Editing a minibinder against an Enterococcus sigma factor

The target is a sigma-70 family RNA polymerase sigma factor from Enterococcus.

Target sequence: MTEKQLELAKLAVKGNKTAYEELLIQEYDYIYRTAFLYLHSQEDALDAVQEATFQGMRTIRKLVQPEYFYTWFTRILIRTSGKILTKRGNTQQIPLEEVAVPIEDFSGSSETSMDLTEAMKKINQNYREVLQLFYYQDFSIKEISRLLKIPEGTVKTYLARGRQQLQQFLGGNYYE

Starting binder sequence: MRKLLEKIKKQFKHPEAMERLEELIEKGEPTPSEFREIIEEFPDLSEQDKKLILIAAIMFSNP

Folding the sequences together gives this model.
């Protein structure tokens, strides 16, 4: 987030609609691509962005720290995308193992020097996404199940497998 | 677990957030939400430090 964006975010949390809209315009490509990664449909992605924009405007004054504007909005966008998937859901055929849509870019596979964050990149992409939705984005198992179109039992399994892979990639030397 | 925490400390760049993270882990039975609160409390965290907190949340808390 730039210093200019932070100033806009401070205005937006006080209810300035122009500042709110400008923040979204500045990162529109990222916002749209995030929705498209979940929805695989231009029409649905645009609907998700529009709905997330509306929901964000209604709740922006609850954002305590303006510096978190894009993280906060991204969470609204992901949740809105999940609702759209649910409305389509009974007719959509998406292979569960191939619906892994990263929330953050974990691409880049440096295998030379292992630090802790590189271990996250080695986790299976599906497991990594479920770990991030649950631990970082505060989605429930039920919400993750809806978003990714996998059973709740599969979400629990992915959490366990992702944690196990992370432990393996961090090495036994980190545990006593 | 203490070896993991020491490794995190060596890589972590934000000293105030690291102190909060250590206090949370040392008090025992931290929740995932408590780790997220640290991320929200320190808006100047680098993306690397946020990922380290995420790793700590995964490894030190139970779902």

All structures and binding effects described here come from computation, not measurement.

Round 1. Changing binder proline 32 to tryptophan gives far weaker computed binding than the starting design, which serves as the reference. Pro32, in helix 3, rests against target Tyr135, whereas the variant cannot be placed reliably on the target. The large indole ring probably needs more room than this site offers. The edit is dropped.

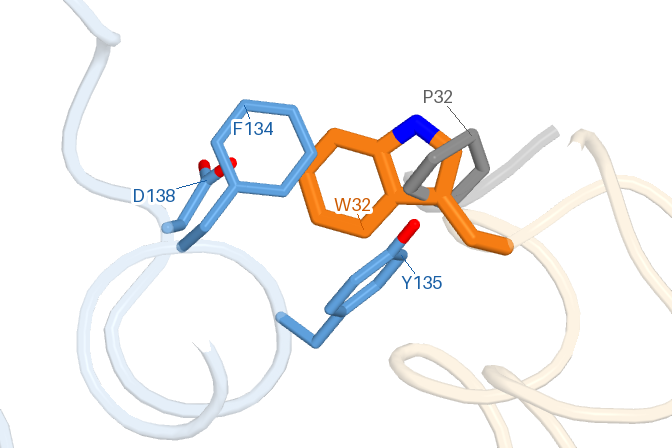
Proline 32 to tryptophan near target Phe134, Tyr135 and Asp138, with the old side chain gray, the new one orange and target residues blue. The close-ups each come from a single predicted structure, whose polar contacts are dashed; the text follows the consensus of the predictions, so the two can differ.

Round 2. Glutamate 40 to isoleucine, glutamate 41 to valine and isoleucine 58 to leucine together bring a large predicted loss in affinity. In the reference, binder Glu40 touches target Tyr68 and binder Glu41 has no steady partner. Ile58, in binder helix 4, nestles among target Met120, Leu131, Tyr135, Arg163 and Leu166. Leucine's different branching may suit this largely nonpolar pocket poorly, but the variant has no dependable bound structure, and the edits cannot be separated. None is kept.

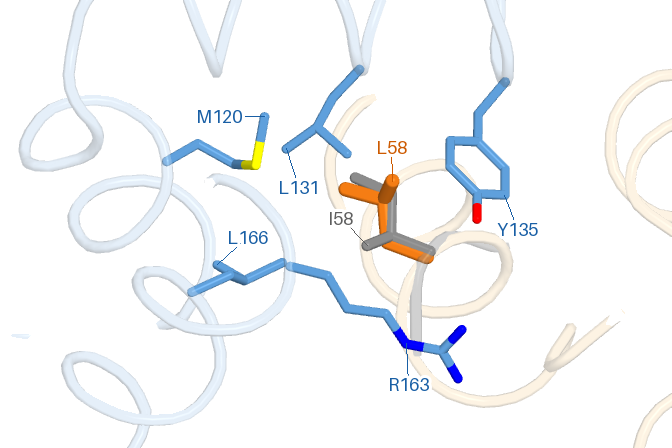
Isoleucine 58 to leucine, overlaid on the reference pose, among target Met120, Leu131, Tyr135, Arg163 and Leu166.

Round 3. The variant with isoleucine 38 to leucine, lysine 50 to leucine and isoleucine 58 to alanine is expected to bind far less tightly than the reference. Binder Ile38 makes no lasting contact, and Lys50 only grazes target Tyr136. Alanine would leave much of the pocket around binder position 58 empty, a plausible cause, though the variant's placement is uncertain. The reference stands.

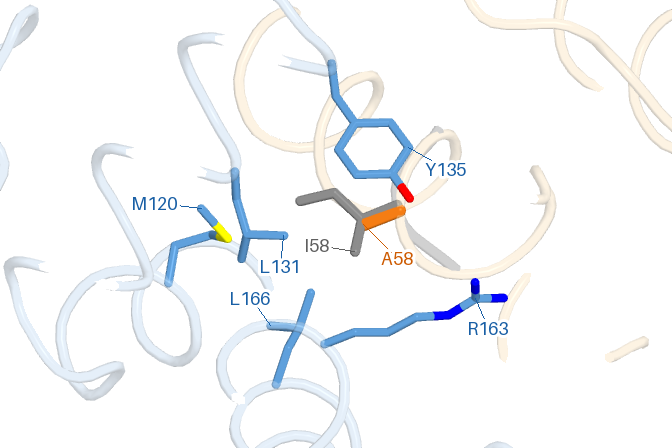
Isoleucine 58 to alanine, overlaid on the reference pose, among target Met120, Leu131, Tyr135, Arg163 and Leu166.

Round 4. For arginine 36 to isoleucine, asparagine 62 to glycine and proline 63 to tyrosine, the computed result is much weaker binding. Binder Arg36 lies against target Tyr135 and Tyr136 and forms a salt bridge with Asp138. In the binder's tail, Asn62 brushes the target and Pro63 meets target Phe134. No clear binding mode emerges for the variant. Isoleucine cannot make the salt bridge, which may contribute, and the edits are discarded.

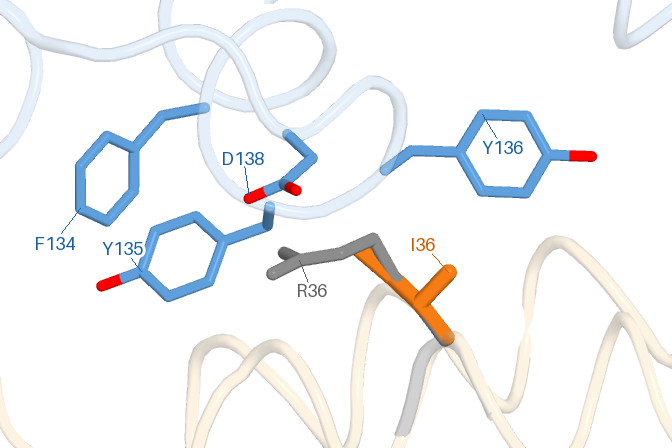
Arginine 36 to isoleucine, overlaid on the reference pose, beside target Tyr135, Tyr136 and Asp138.

Round 5. Arginine 2 to lysine, lysine 3 to asparagine and proline 63 to valine probably make no real difference to predicted affinity. Binder position 2 still has no steady partner, while Asn3 and Val63 inherit the contacts with target Tyr174 and Phe134, respectively. Binder Met59 gains a contact with target Leu170, but binder Gln11 loses its hydrogen bond to the backbone of target Leu116. These shifts may offset each other, and the reference is unchanged.

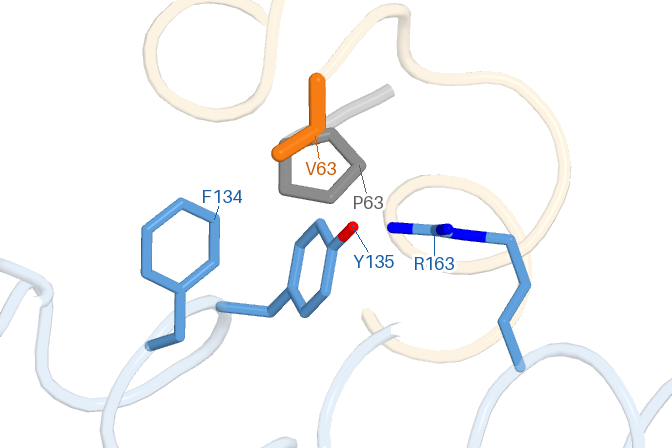
Proline 63 to valine near target Phe134, Tyr135 and Arg163, with the old binder overlaid on the new pose.

Round 6. Taken together, proline 32 to valine, alanine 57 to methionine and proline 63 to tyrosine are expected to make the binder hold less tightly. Binder Pro32 and Ala57 both touch target Tyr135, and binder Pro63 touches target Phe134. Three larger side chains might crowd these neighboring rings, but there is no trustworthy model of the complex to confirm it. The edits are set aside.

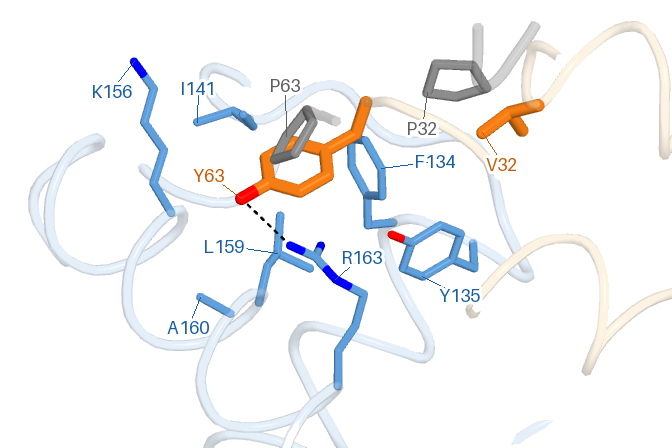
Proline 63 to tyrosine and proline 32 to valine, with target residues including Phe134, Tyr135, Leu159 and Arg163.

Round 7. Computed binding weakens with leucine 4 to alanine, isoleucine 39 to valine and glutamate 40 to isoleucine. Binder Leu4 lies against target Leu116 and Tyr174, while binder Ile39 and Glu40 meet target Tyr136 and Tyr68, respectively. Shortening the first two plausibly removes useful nonpolar surface, although the new contacts cannot be established. The reference stays.

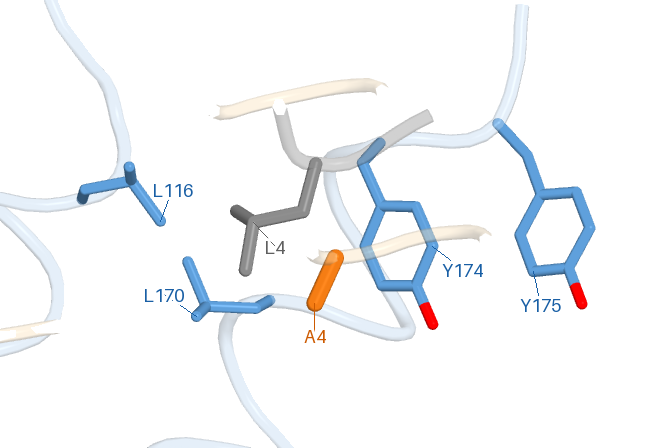
Leucine 4 to alanine near target Leu116, Leu170, Tyr174 and Tyr175.

Round 8. The prediction for arginine 36 to glutamate is a large loss in affinity. The edit replaces the positive partner of target Asp138 with a negative side chain, and the binder no longer settles into a convincing position. Turning attraction into repulsion is the likely cause. Because the edit comes alone, it implicates position 36 as round 4 cannot. Arginine is retained.

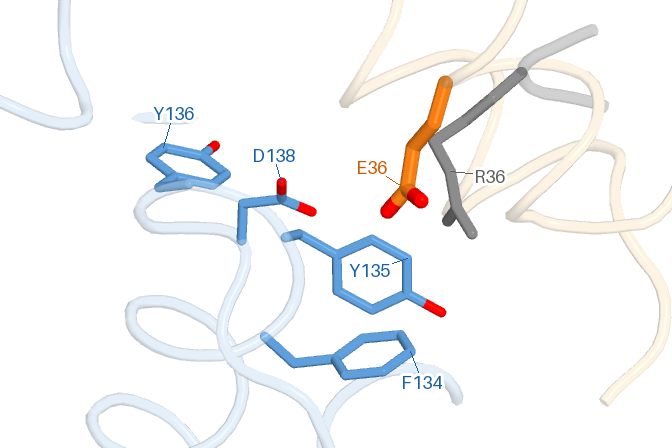
Arginine 36 to glutamate beside target Tyr135, Tyr136 and Asp138.

Round 9. With isoleucine 38 to lysine, isoleucine 58 to phenylalanine and asparagine 62 to threonine, the design is predicted to bind far less tightly. Of the three original binder residues, only Ile58 engages the target closely. A rigid aromatic ring may overfill its pocket, though the bound arrangement is unresolved and the other edits could share the blame. All three are dropped.

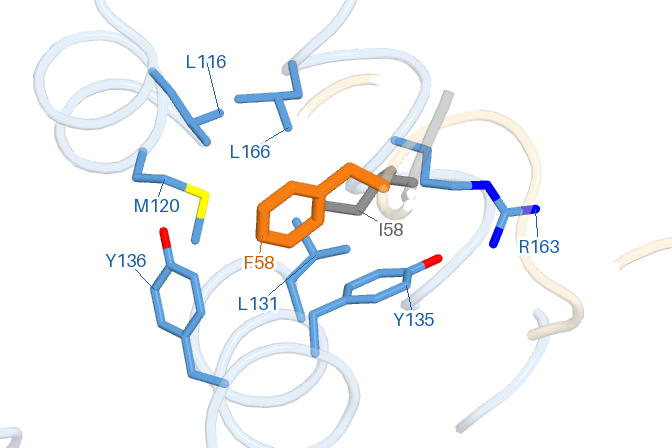
Isoleucine 58 to phenylalanine among target residues including Met120, Leu131, Tyr135 and Leu166.

Round 10. Lysine 50 to phenylalanine gives tighter computed binding. Where lysine only skims target Tyr136, the ring packs against target Arg33, Leu37 and Tyr136. Covering these nonpolar surfaces, arginine's carbon chain included, probably explains the gain. Binder Lys51 also reaches target Phe36, although like charges now approach each other: binder Glu40 with target Glu27, and binder Lys51 with target Lys121. This variant becomes the reference.

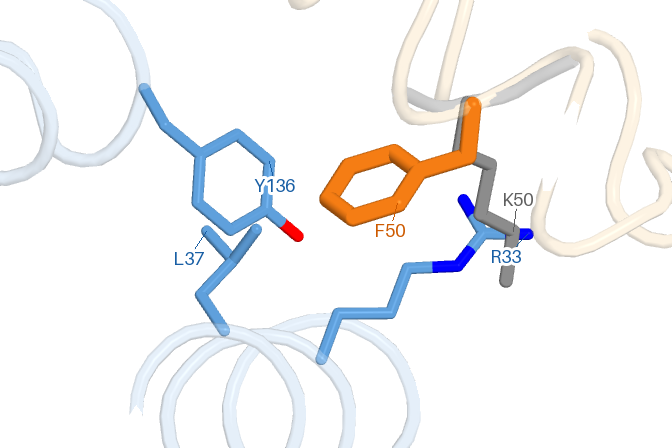
Lysine 50 to phenylalanine near target Arg33, Leu37 and Tyr136, with the old binder overlaid on the new pose.

Round 11. Glutamate 47 to aspartate probably leaves modelled affinity about where it is. The shorter acid keeps the contact with target Phe36 and adds a hydrogen bond to target Tyr32. Elsewhere, hydrogen bonds form to target Arg33 and His40, while those from binder Met1 and Lys7 to target Tyr174 disappear. The exchange seems roughly even, and the edit is not adopted in this round.

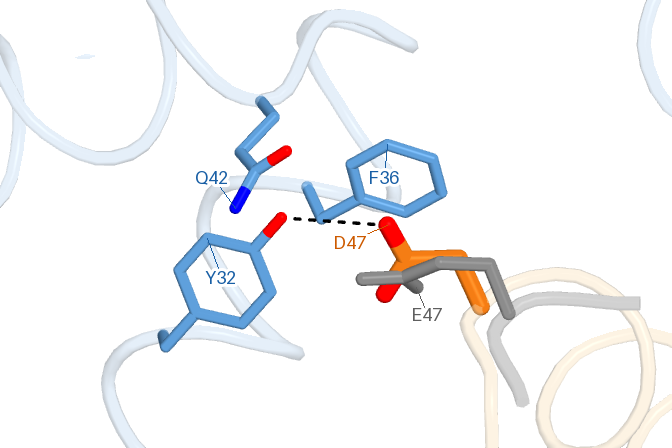
Glutamate 47 to aspartate near target Tyr32, Phe36 and Gln42.

Round 12. Taken alone, glutamate 47 to tryptophan is expected to make binding far weaker. Glutamate sits against target Phe36, but with tryptophan no reliable complex is found. Since both acids serve about equally, the site may need their charge or lack room for an indole. An aromatic neighbor on the target does not necessarily call for an aromatic partner. The edit is rejected.

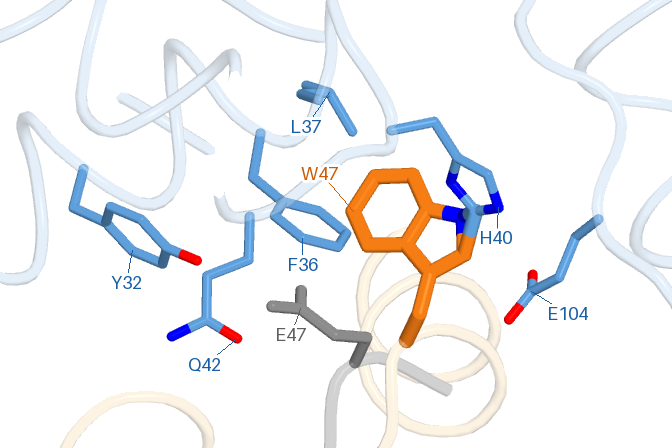
Glutamate 47 to tryptophan with target residues including Tyr32, Phe36, Leu37 and His40.

Round 13. Computed for lysine 7 to glutamate, glutamine 48 to lysine and lysine 51 to valine, binding is tighter. Binder Lys48 forms a salt bridge with target Asp115, which glutamine hardly reaches. Binder Val51 stays on target Thr117, trades target Phe36 for Met120 and removes a positive charge near target Lys121. Binder Glu7 still touches target Leu116 and Tyr174 but lacks lysine's hydrogen bonds to target Glu111 and Tyr174. Better charge matching is a reasonable explanation, though no edit is isolated. All three enter the reference.

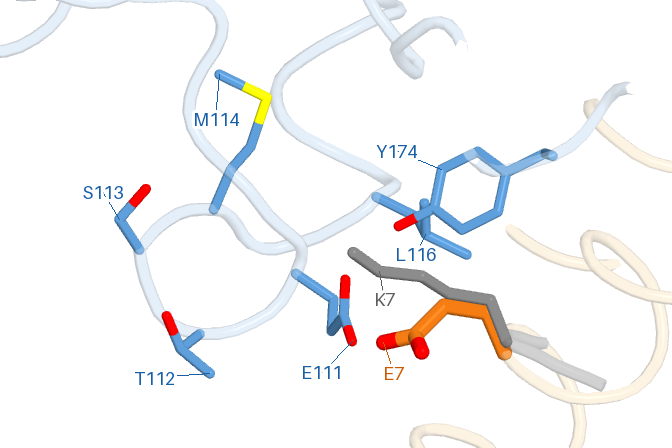
Lysine 7 to glutamate with target residues including Glu111, Ser113, Leu116 and Tyr174.

Round 14. Proline 32 to alanine, glutamate 47 to aspartate and serine 61 to aspartate bring a predicted gain in affinity. Binder Ala32 preserves the contact with target Tyr135, and binder Asp61 meets that ring more fully than serine does. Binder Asp47, like glutamate in the current reference, touches target Phe36 and hydrogen-bonds to target Tyr32. Binder Val51 picks up target Phe36, while binder Met59 and Pro63 lose packing against target Arg163 and Phe134, respectively. These mixed changes do not clearly explain the gain. All three edits are carried forward.

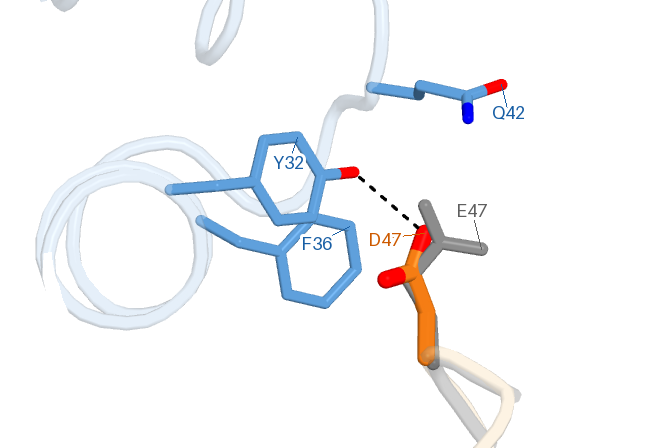
Glutamate 47 to aspartate beside target Tyr32, Phe36 and Gln42.

Round 15. On its own, asparagine 62 to proline yields a variant expected to bind more tightly than the reference. Either residue lies against target Arg163, but the neighbors adjust. Binder Met59 regains its packing on that arginine, binder Asp61 exchanges packing for a backbone hydrogen bond to target Tyr135, and binder Pro63 reaches target Leu159. Proline restricts the backbone and may hold the tail in a favorable shape. The edit is kept.

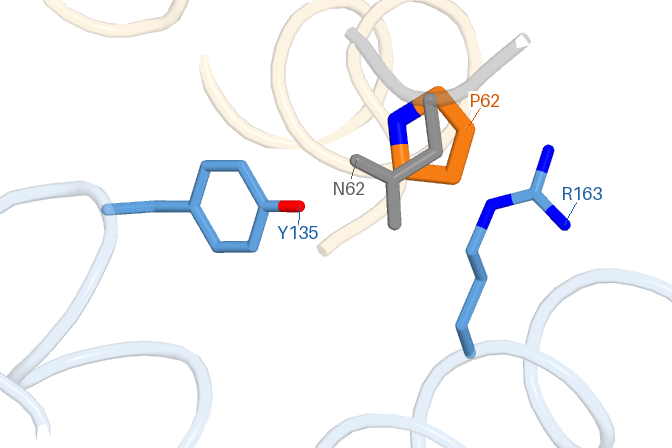
Asparagine 62 to proline near target Tyr135 and Arg163.

Round 16. Glutamate 7 to tyrosine, arginine 36 to lysine and alanine 57 to phenylalanine give weaker computed binding. Binder position 7 loses the hydrogen bond it now makes to target Ser113. Binder Lys36 keeps the salt bridge to target Asp138, but loses arginine's contact with target Tyr136 and its hydrogen bond to the backbone of target Tyr135. Binder Phe57 settles on Tyr135 as binder Ala32 and Leu54 leave it. Charge alone may be insufficient at position 36, though any of the edits could be responsible. The reference stands.

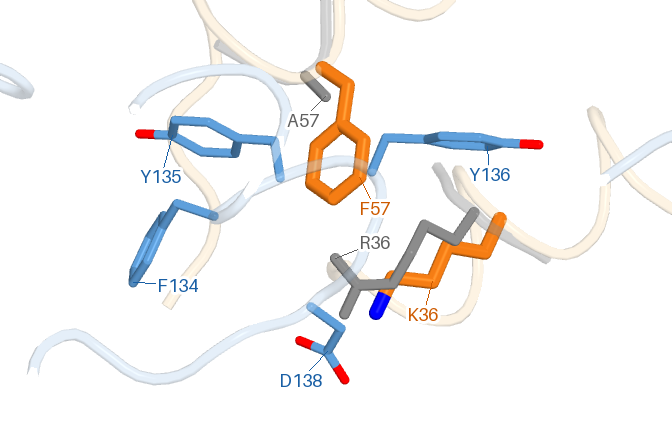
Arginine 36 to lysine and alanine 57 to phenylalanine near target Phe134, Tyr135, Tyr136 and Asp138.

Round 17. For phenylalanine 50 to lysine, methionine 59 to alanine and proline 63 to arginine, the prediction is a large loss in affinity. Binder Lys50 gives up target Leu37 and Tyr136 and puts a positive charge beside target Arg33. Binder Ala59 touches only target Tyr174, whereas methionine spans target Arg163, Leu166, Gln167 and Leu170. Binder position 63 shifts from target Leu159 to Phe134. Lost nonpolar packing probably contributes, consistent with round 10. None of the edits is kept.

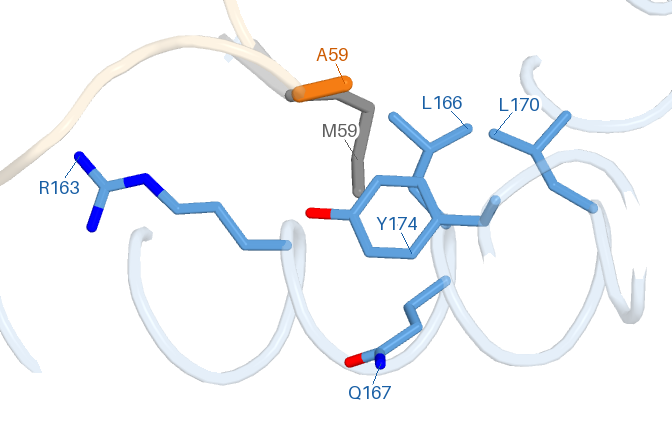
Methionine 59 to alanine near target Arg163, Leu166, Gln167, Leu170 and Tyr174.

The best design is the reference from round 15, which combines the edits of rounds 10, 13, 14 and 15. Its interface is modelled with confidence, and it is predicted to bind far more tightly than the starting design.

Final binder sequence: MRKLLEEIKKQFKHPEAMERLEELIEKGEPTASEFREIIEEFPDLSDKDFVLILIAAIMFDPP

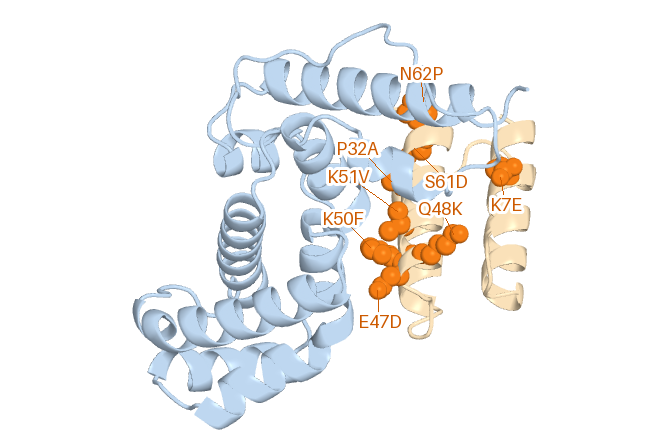
The final complex, with the target pale blue, the binder pale orange and side chains that differ from the start as orange spheres.

The predictions favor a binder whose helix 4 presents a broad nonpolar face. Binder Phe50 covers target Arg33, Leu37 and Tyr136, a benefit shown by a single edit. Binder Val51, Leu52, Leu54, Ile55, Ile58 and Met59 extend that face over target residues including Leu116, Met120, Tyr135, Leu166 and Leu170. Isoleucine is the safest choice at 58: every variant replacing it fares far worse, although each carries other edits too. In helix 1, binder Lys3 and Leu4 add packing against target Tyr174.

Around this core, the predictions favor matched polar groups on the binder: arginine at 36 for target Asp138, lysine at 48 for target Asp115, either acid at 47 for target Tyr32, and hydrogen-bonding side chains at 7 and 11 for target residues 113 to 116. They also favor proline at 62 and small residues at 32 and probably 57, beside target Tyr135. They disfavor a negative charge at 36, tryptophan at 32 or 47 and lysine at 50, and, less certainly, lysine at 51 or shortened side chains at 4, 39 and 59.